The target was a YdhG-like domain-containing protein: MTPPSQLDQFLASYDEQIIYNALVLRELVISTLPDITEQIDVSAKMIAYCYGNKYAELICVIIPSKKGLKLGFNRGTSLPDPNGLLKGTGKISRYVEIKKTEDIQDPAVKVLIEEGLKLYREQITK

The starting binder was a nanobody, numbered sequentially along its chain: QVQLVESGGGLVQAGGSLRLSCAASGAPISTYLMTWFRQAPGKEREFVAAVFTRDGSTTYLPSVKGRFTISRDNAKNTVYLQMSSLKPEDTAVYYCGGVNVALLGSPGDFIYWGQGTQVTVSS

Structure prediction before any mutation:
């Protein structure tokens, strides 16, 4: 028997619709962010996307739960959000709720990911 | 228009094997996230397997991993689900799905579903 991949094992405890939406959202993130590093963080229960190995360099995270799926932004308060997609009460972090697969199609979601990359690049530019 | 047509379902004894096919028309599937779902009577639709566009990697429902294999043949524009060691609990209508990854975050239709093929596993 082939051992499960780390992604399969991470997602195994969630409902099938949440698994599917996470996989579709993952395709959006990876296709939007060139050469991005993916890290499964089992203890934080998230899939982290960053350039490099440090959470301070995060672009976004996928956070499944028993009730749904979130696309998180570590510095979400610094992102333009003209369509009002960002939720949350954290000091600087925000998230987009993904309740159905069609939410991932909304162009505003991809734009937020692109703005996260732009913010990162501005922070590292000398 | 992209159309997905499943075939290869049928009746099989427990422990047996089937190979499902999903023939795509209207666009090449090389840029698609291709998936299989299943739905037993009275139950919610259940994810079974996916094959990703970027690296061809696969992911599976834990209860089928090691027994089912998803694969794609871009030359035939077809996705397969090879099922082995079948159990009565695998009885369901199996649906092929596709997501055009190039269109994620853009307007337009990007999710496509087939009509399904019945798999029945007898004990």

All structures and binding outcomes described here were predicted by computation, not measured.

## Trial 1: P107L

The CDR3 substitution P107L left predicted affinity about the same. The binder's Pro107 had only grazed target Gln105 and the target's own Pro107, whereas leucine rested against that target proline. This added nonpolar contact brought no evident benefit, and the starting design remained the baseline.

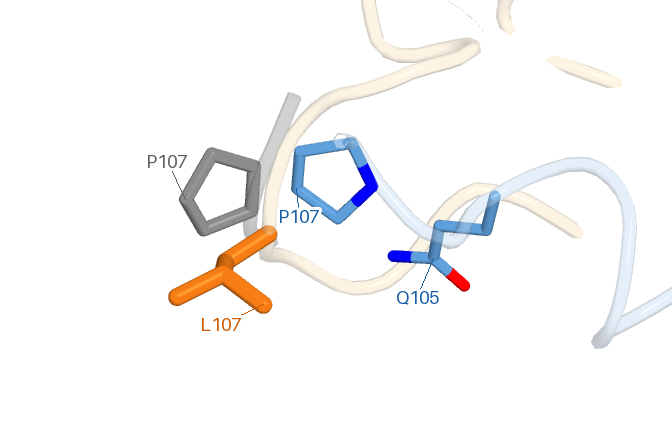
P107L beside target Gln105 and Pro107, with the old side chain in gray, the new one in orange and target residues in blue. Only one of the repeated predictions is pictured each time, with dashes for its possible hydrogen bonds; the text goes by what most predictions agree on, which may be fewer bonds.

## Trial 2: T35W

With T35W in CDR1, the design ranked lower and was set aside. Thr35 had lain against target Tyr20, but the tryptophan variant could not be placed reliably on the target. An indole ring is much larger than threonine's side chain and may not have fitted beside the tyrosine.

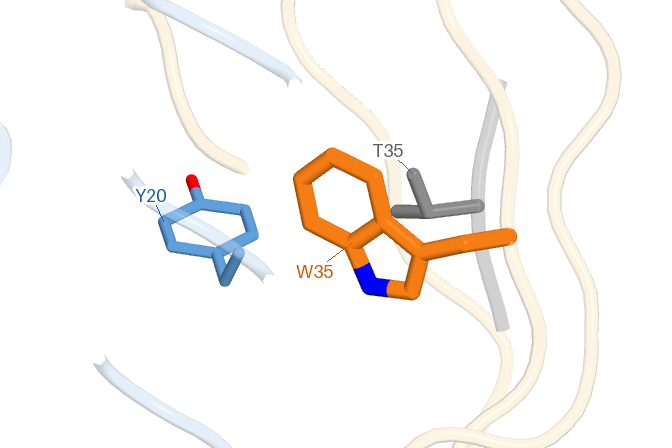
T35W beside target Tyr20.

## Trial 3: G108D

G108D in CDR3 lowered predicted affinity and was not kept. The backbone of Gly108 had formed a hydrogen bond to target Gln105. Aspartate puts a charged group close to the backbone and might have disturbed that geometry, but no dependable binding arrangement emerged to show this.

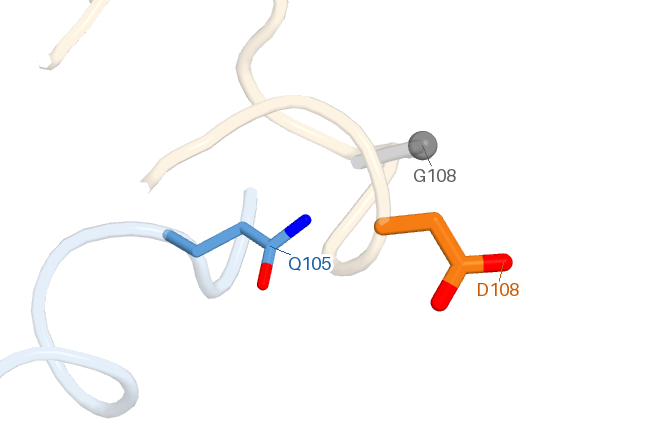
G108D near target Gln105, with the variant laid onto the earlier design's pose.

## Trial 4: T59R

T59R in CDR2 ranked about level with the baseline, which stayed in place. Thr59 had hydrogen-bonded to target Asp8 and touched Leu23. The longer, positively charged arginine instead lay along target Glu16 and Ile19, forming a salt bridge with the glutamate.

The binder also shifted. Its Glu46 no longer sat near the like charge of target Glu16, its Arg45 paired with target Glu102, and its Leu33 lost target Val24. The gains and losses apparently cancelled.

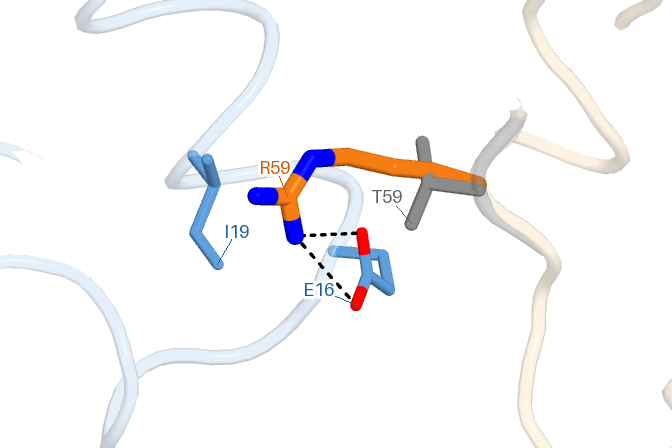
T59R near target Glu16 and Ile19, with the old binder laid onto the new pose.

## Trial 5: V101F+G108N

The modelled interface deteriorated with the CDR3 pair V101F+G108N, and both were dropped. Val101 had rested against target Glu27, while Gly108 supplied the backbone bond to target Gln105. The variant's placement was uncertain. Crowding by the phenyl ring and a change in loop shape from asparagine were both plausible causes.

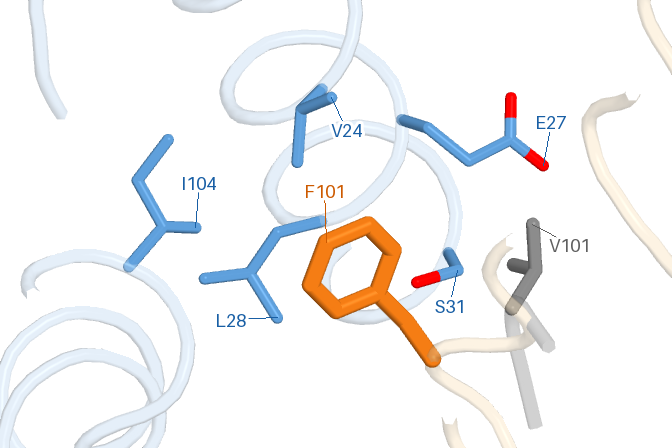
V101F among target Val24, Glu27, Leu28, Ser31 and Ile104.

## Trial 6: F52Y+V101Q

F52Y+V101Q, in CDR2 and CDR3, ranked lower and was discarded. Phe52 had covered target Leu23 and Glu27, and Val101 had also met Glu27. Both substitutions added polar groups, which are costly to bury without hydrogen-bond partners. With no trustworthy model of the complex, that explanation remained tentative.

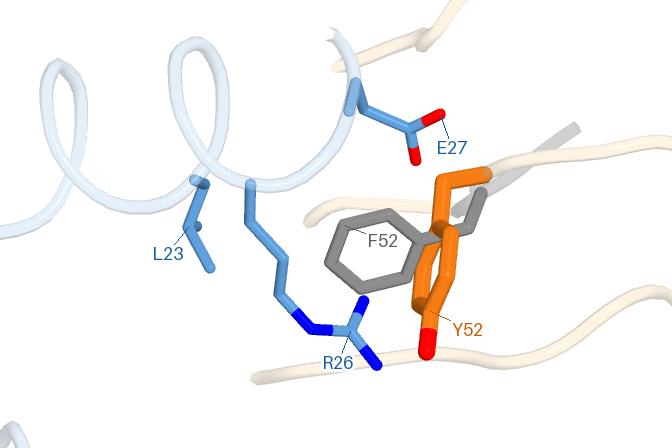
F52Y near target Leu23, Arg26 and Glu27, with the variant laid onto the earlier design's pose.

## Trial 7: F52Y+F110Y

Predicted affinity was lower for F52Y+F110Y, so the baseline stood. Each substitution added a hydroxyl to a contacting ring: Phe52 against target Leu23 and Glu27, and Phe110 of CDR3 against target Gln105. One or both sites may have accommodated the hydroxyl poorly, but the prediction did not settle on a bound position.

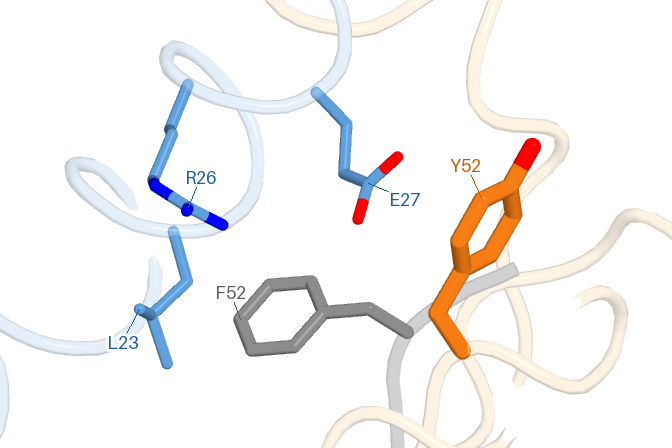
F52Y beside target Leu23, Arg26 and Glu27, with the variant superimposed on the earlier design's pose.

## Trial 8: G108E

With G108E, the modelled interface improved, and the variant became the baseline. Glutamate gave up the backbone bond to target Gln105 and found no consistent partner. Elsewhere, binder Phe52 gained contact with target Arg26, binder Thr53 met target Glu27, and binder Arg54 formed a salt bridge with target Asp35. The binder's Leu104 left target Leu28.

The benefit was therefore probably indirect, perhaps through a different seating of the loops. Negative charge alone could not explain it, because aspartate, one methylene shorter, had ranked lower here.

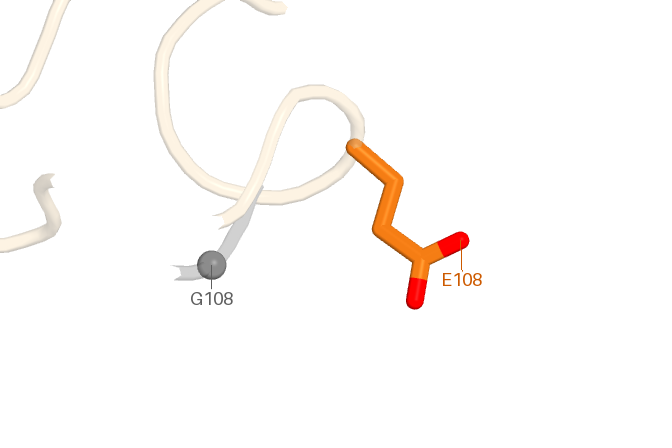
G108E, with the old binder laid onto the new pose and no target residue close enough to be drawn.

## Trial 9: L104I+P107R

L104I+P107R in CDR3 gave much higher predicted affinity, and both substitutions were carried forward. In the baseline, Leu104 had lain against target Gln105, Pro107 and Lys110. Isoleucine instead met Val24, Glu27 and Leu28 on a target helix. At binder position 107, proline had touched target Gln105, whereas arginine lay against target Pro107.

Binder Leu33 and Phe47 also gained contact with target Leu23 and Tyr20, respectively, although polar links were lost, including binder Arg54's salt bridge. Isoleucine branches nearer the backbone than leucine and may have fitted the helix's nonpolar face better, but neither substitution was tested alone.

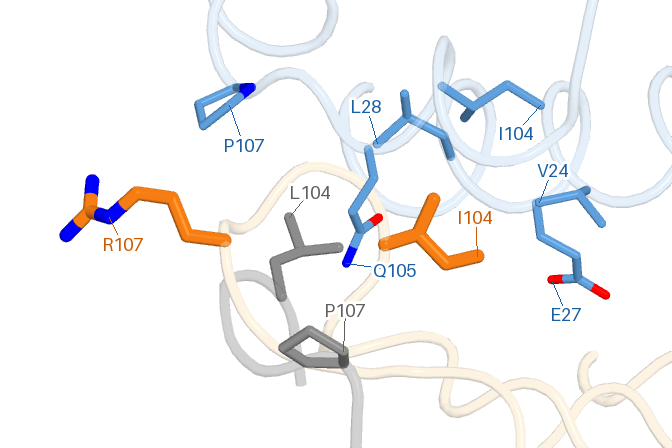
L104I+P107R near target Val24, Glu27, Leu28, Ile104, Gln105 and Pro107, with the old binder laid onto the new pose.

## Trial 10: F52S

F52S in CDR2 ranked higher and joined the baseline. Phe52 had pressed against target Leu7, Leu23, Arg26 and Glu27, while serine only brushed the last two. The lost contacts did not explain the gain. Possibly a small polar residue suited these charged neighbours better than a bulky ring, or gave adjacent binder residues room to settle.

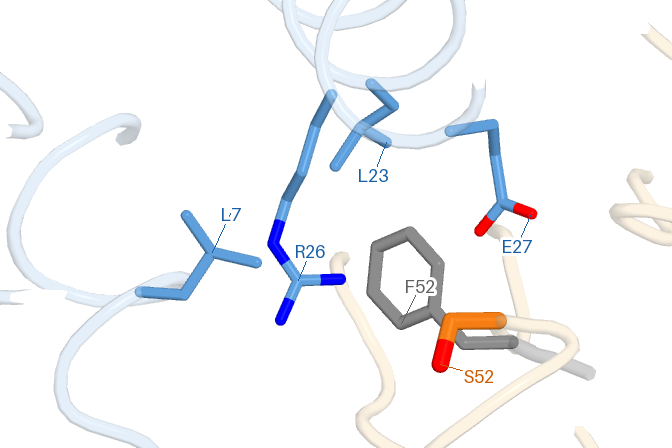
F52S beside target Leu7, Leu23, Arg26 and Glu27.

## Trial 11: L33E

After L33E in CDR1, the modelled interface deteriorated sharply, and the substitution was rejected. Leu33 had nestled against target Leu23, Val24 and Glu27; the variant had no reliable placement. Glutamate in the same spot would have buried a charge against nonpolar side chains and beside another acid, a likely reason for the loss.

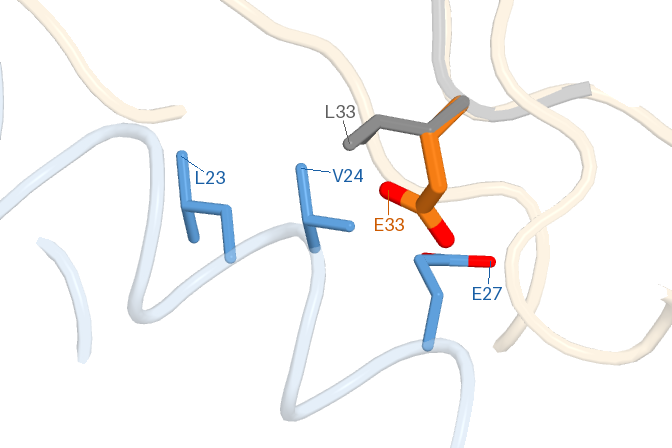
L33E near target Leu23, Val24 and Glu27, with the variant laid onto the earlier design's pose.

## Trial 12: S57T+I104D

S57T+I104D had lower predicted affinity and was not adopted. In CDR2, threonine skimmed target Leu7 and Arg26 as serine had, and also grazed Ser5. The binder's Ile104 had by now settled against target Leu28, Ile104 and Gln105, but aspartate held no steady contact. Losing that largely hydrophobic packing seemed the likelier cause, though the pair did not isolate it.

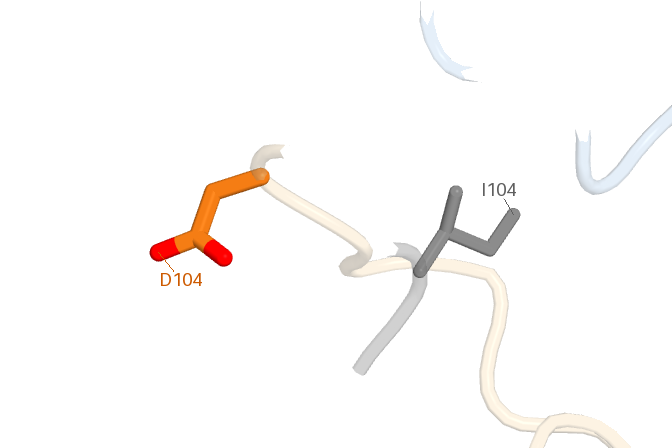
I104D, with the old binder laid onto the new pose and no target residue near enough to be drawn.

## Trial 13: T53Y+S57N

The CDR2 pair T53Y+S57N made little difference to the ranking, and the baseline was retained. Tyrosine replaced Thr53's hydrogen bond to target Glu27 with a glancing touch. Asn57 stayed peripheral, near target Ser5 and Arg26. A new hydrogen bond from binder Ser52 to target Arg26 may have offset the loss.

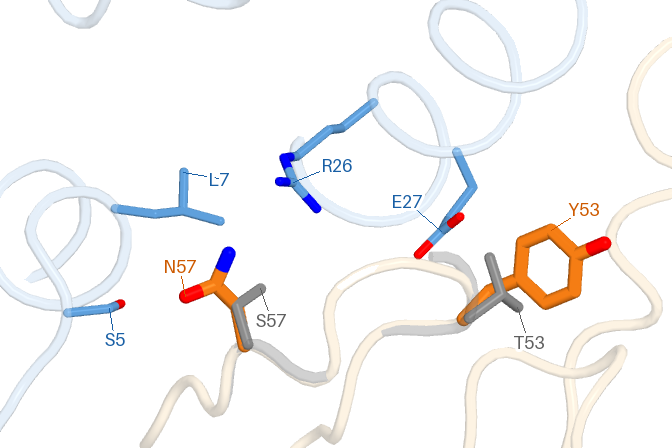
T53Y+S57N beside target Ser5, Leu7, Arg26 and Glu27.

## Trial 14: D55E+T59R

D55E+T59R in CDR2 ranked far lower and was discarded. Asp55 had formed a salt bridge with target Arg26, which the longer glutamate did not maintain. Thr59 had touched target Asp8 and Leu23, whereas arginine formed salt bridges with target Asp8 and Glu16 and lay against Ile19.

The binder shifted, and its Leu33 lost target Leu23, Val24 and Glu27, meeting Tyr20 instead. The new charge pairs apparently could not repay these losses. T59R alone had been neutral, but on an earlier baseline, so the blame could not be assigned to D55E alone.

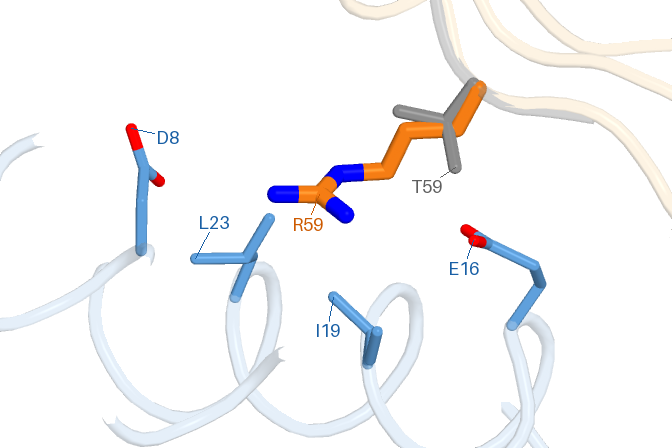
T59R near target Asp8, Glu16, Ile19 and Leu23, with the old binder laid onto the new pose.

## Trial 15: L33F+T59D

For L33F+T59D, predicted affinity was far lower, and neither substitution was kept. Both original residues had touched target Leu23, and the variant yielded no convincing complex. Phenylalanine may have been too bulky for leucine's place on the helix, while aspartate may have been repelled by target Asp8, which Thr59 had contacted.

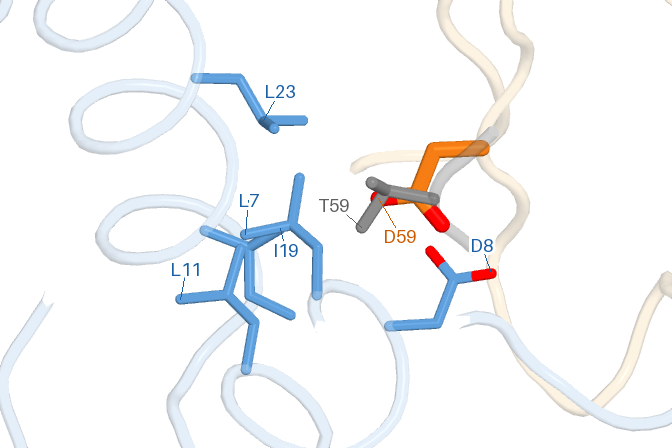
T59D among target Leu7, Asp8, Leu11, Ile19 and Leu23.

## Trial 16: G105V

The modelled interface deteriorated with G105V in CDR3, so glycine stayed. Gly105 had only just reached target Pro107, whereas valine leaned on target Leu28 and Lys110. Those added contacts did not account for the result. A branched side chain may have restricted a loop shape that glycine allowed.

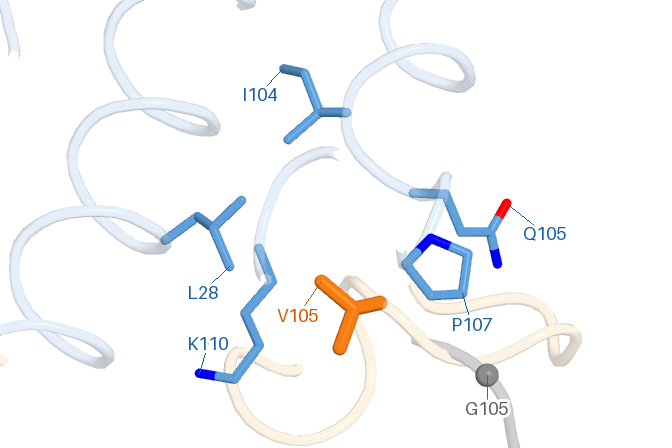
G105V near target Leu28, Ile104, Gln105, Pro107 and Lys110, with the old binder laid onto the new pose.

## Trial 17: T35M+I104Y

T35M+I104Y ranked much lower than the baseline and was dropped. Methionine kept threonine's contact with target Tyr20. Where isoleucine had met target Leu28, Ile104 and Gln105, tyrosine lay against target Val24, Glu27 and Leu28 and hydrogen-bonded to the Val24 backbone.

Meanwhile, binder Phe47 lost target Glu16, and binder Val99 lost target Tyr20. Either enlarged side chain could have unsettled this neighbouring packing, though the contacts did not clearly explain so large a decline.

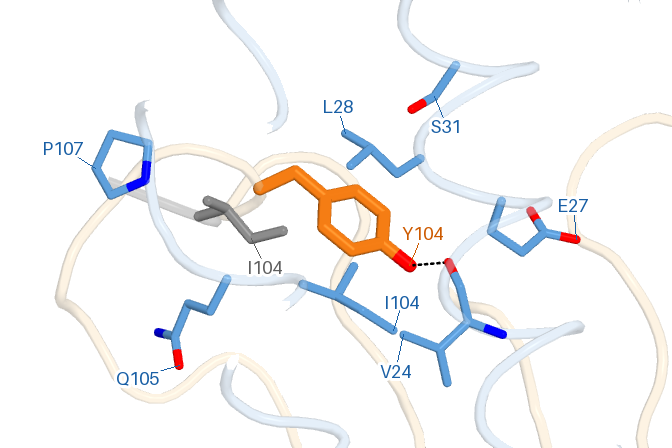
I104Y among target Val24, Glu27, Leu28, Ser31, Ile104, Gln105 and Pro107.

## Trial 18: S52T

S52T left predicted affinity essentially unchanged, and serine was retained. Both residues only brushed target Arg26 and Glu27. Threonine kept the hydroxyl and added just a methyl group, consistent with this CDR2 site accepting small polar side chains.

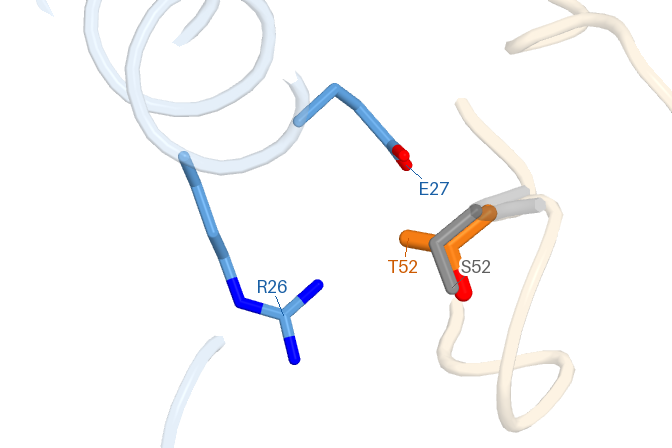
S52T beside target Arg26 and Glu27.

## The resulting design

The best design carried F52S+L104I+P107R+G108E. It ranked far higher than the starting nanobody, and its interface was predicted with confidence.

Its sequence was: QVQLVESGGGLVQAGGSLRLSCAASGAPISTYLMTWFRQAPGKEREFVAAVSTRDGSTTYLPSVKGRFTISRDNAKNTVYLQMSSLKPEDTAVYYCGGVNVALIGSREDFIYWGQGTQVTVSS

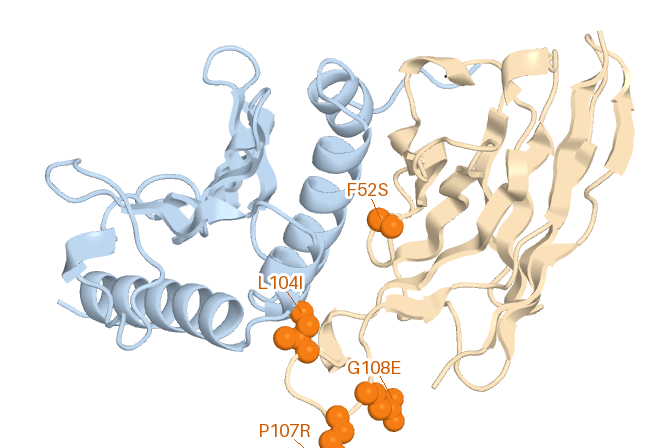
The whole final complex, with the target in pale blue, the binder in pale orange and side chains that differ from the start as orange spheres.

## What this target wants from a binder

The predictions favored a largely nonpolar surface against the target helix running from Glu16 to Ser31. Binder Leu33, Thr35, Phe37, Phe47, Val99 and Val101 together covered target Tyr20, Leu23, Val24, Glu27 and Leu28. Binder Ile104 spanned target Leu28, Ile104 and Gln105, while binder Phe110 and Ile111 met target Gln105 and Thr101, respectively. Polar contacts complemented this packing: binder Thr53 with target Glu27, binder Asp55 with target Arg26, and binder Lys65 and the Tyr60 backbone with target Asp8.

On the binder, the favored choices were medium-sized aliphatic residues at 33 and 104, threonine at 35, a small polar residue at 52 and glycine at 105. Arg107 was favored in company with Ile104, and Glu108 helped without a steady contact of its own.

The predictions argued against an acid at 33, tryptophan at 35 and aspartate at 108. Paired substitutions also cast doubt on aspartate or tyrosine at 104, aspartate at 59 and replacing Val101. Overall, they favored preserving the close fit along the helix over adding bulk or salt bridges at its expense.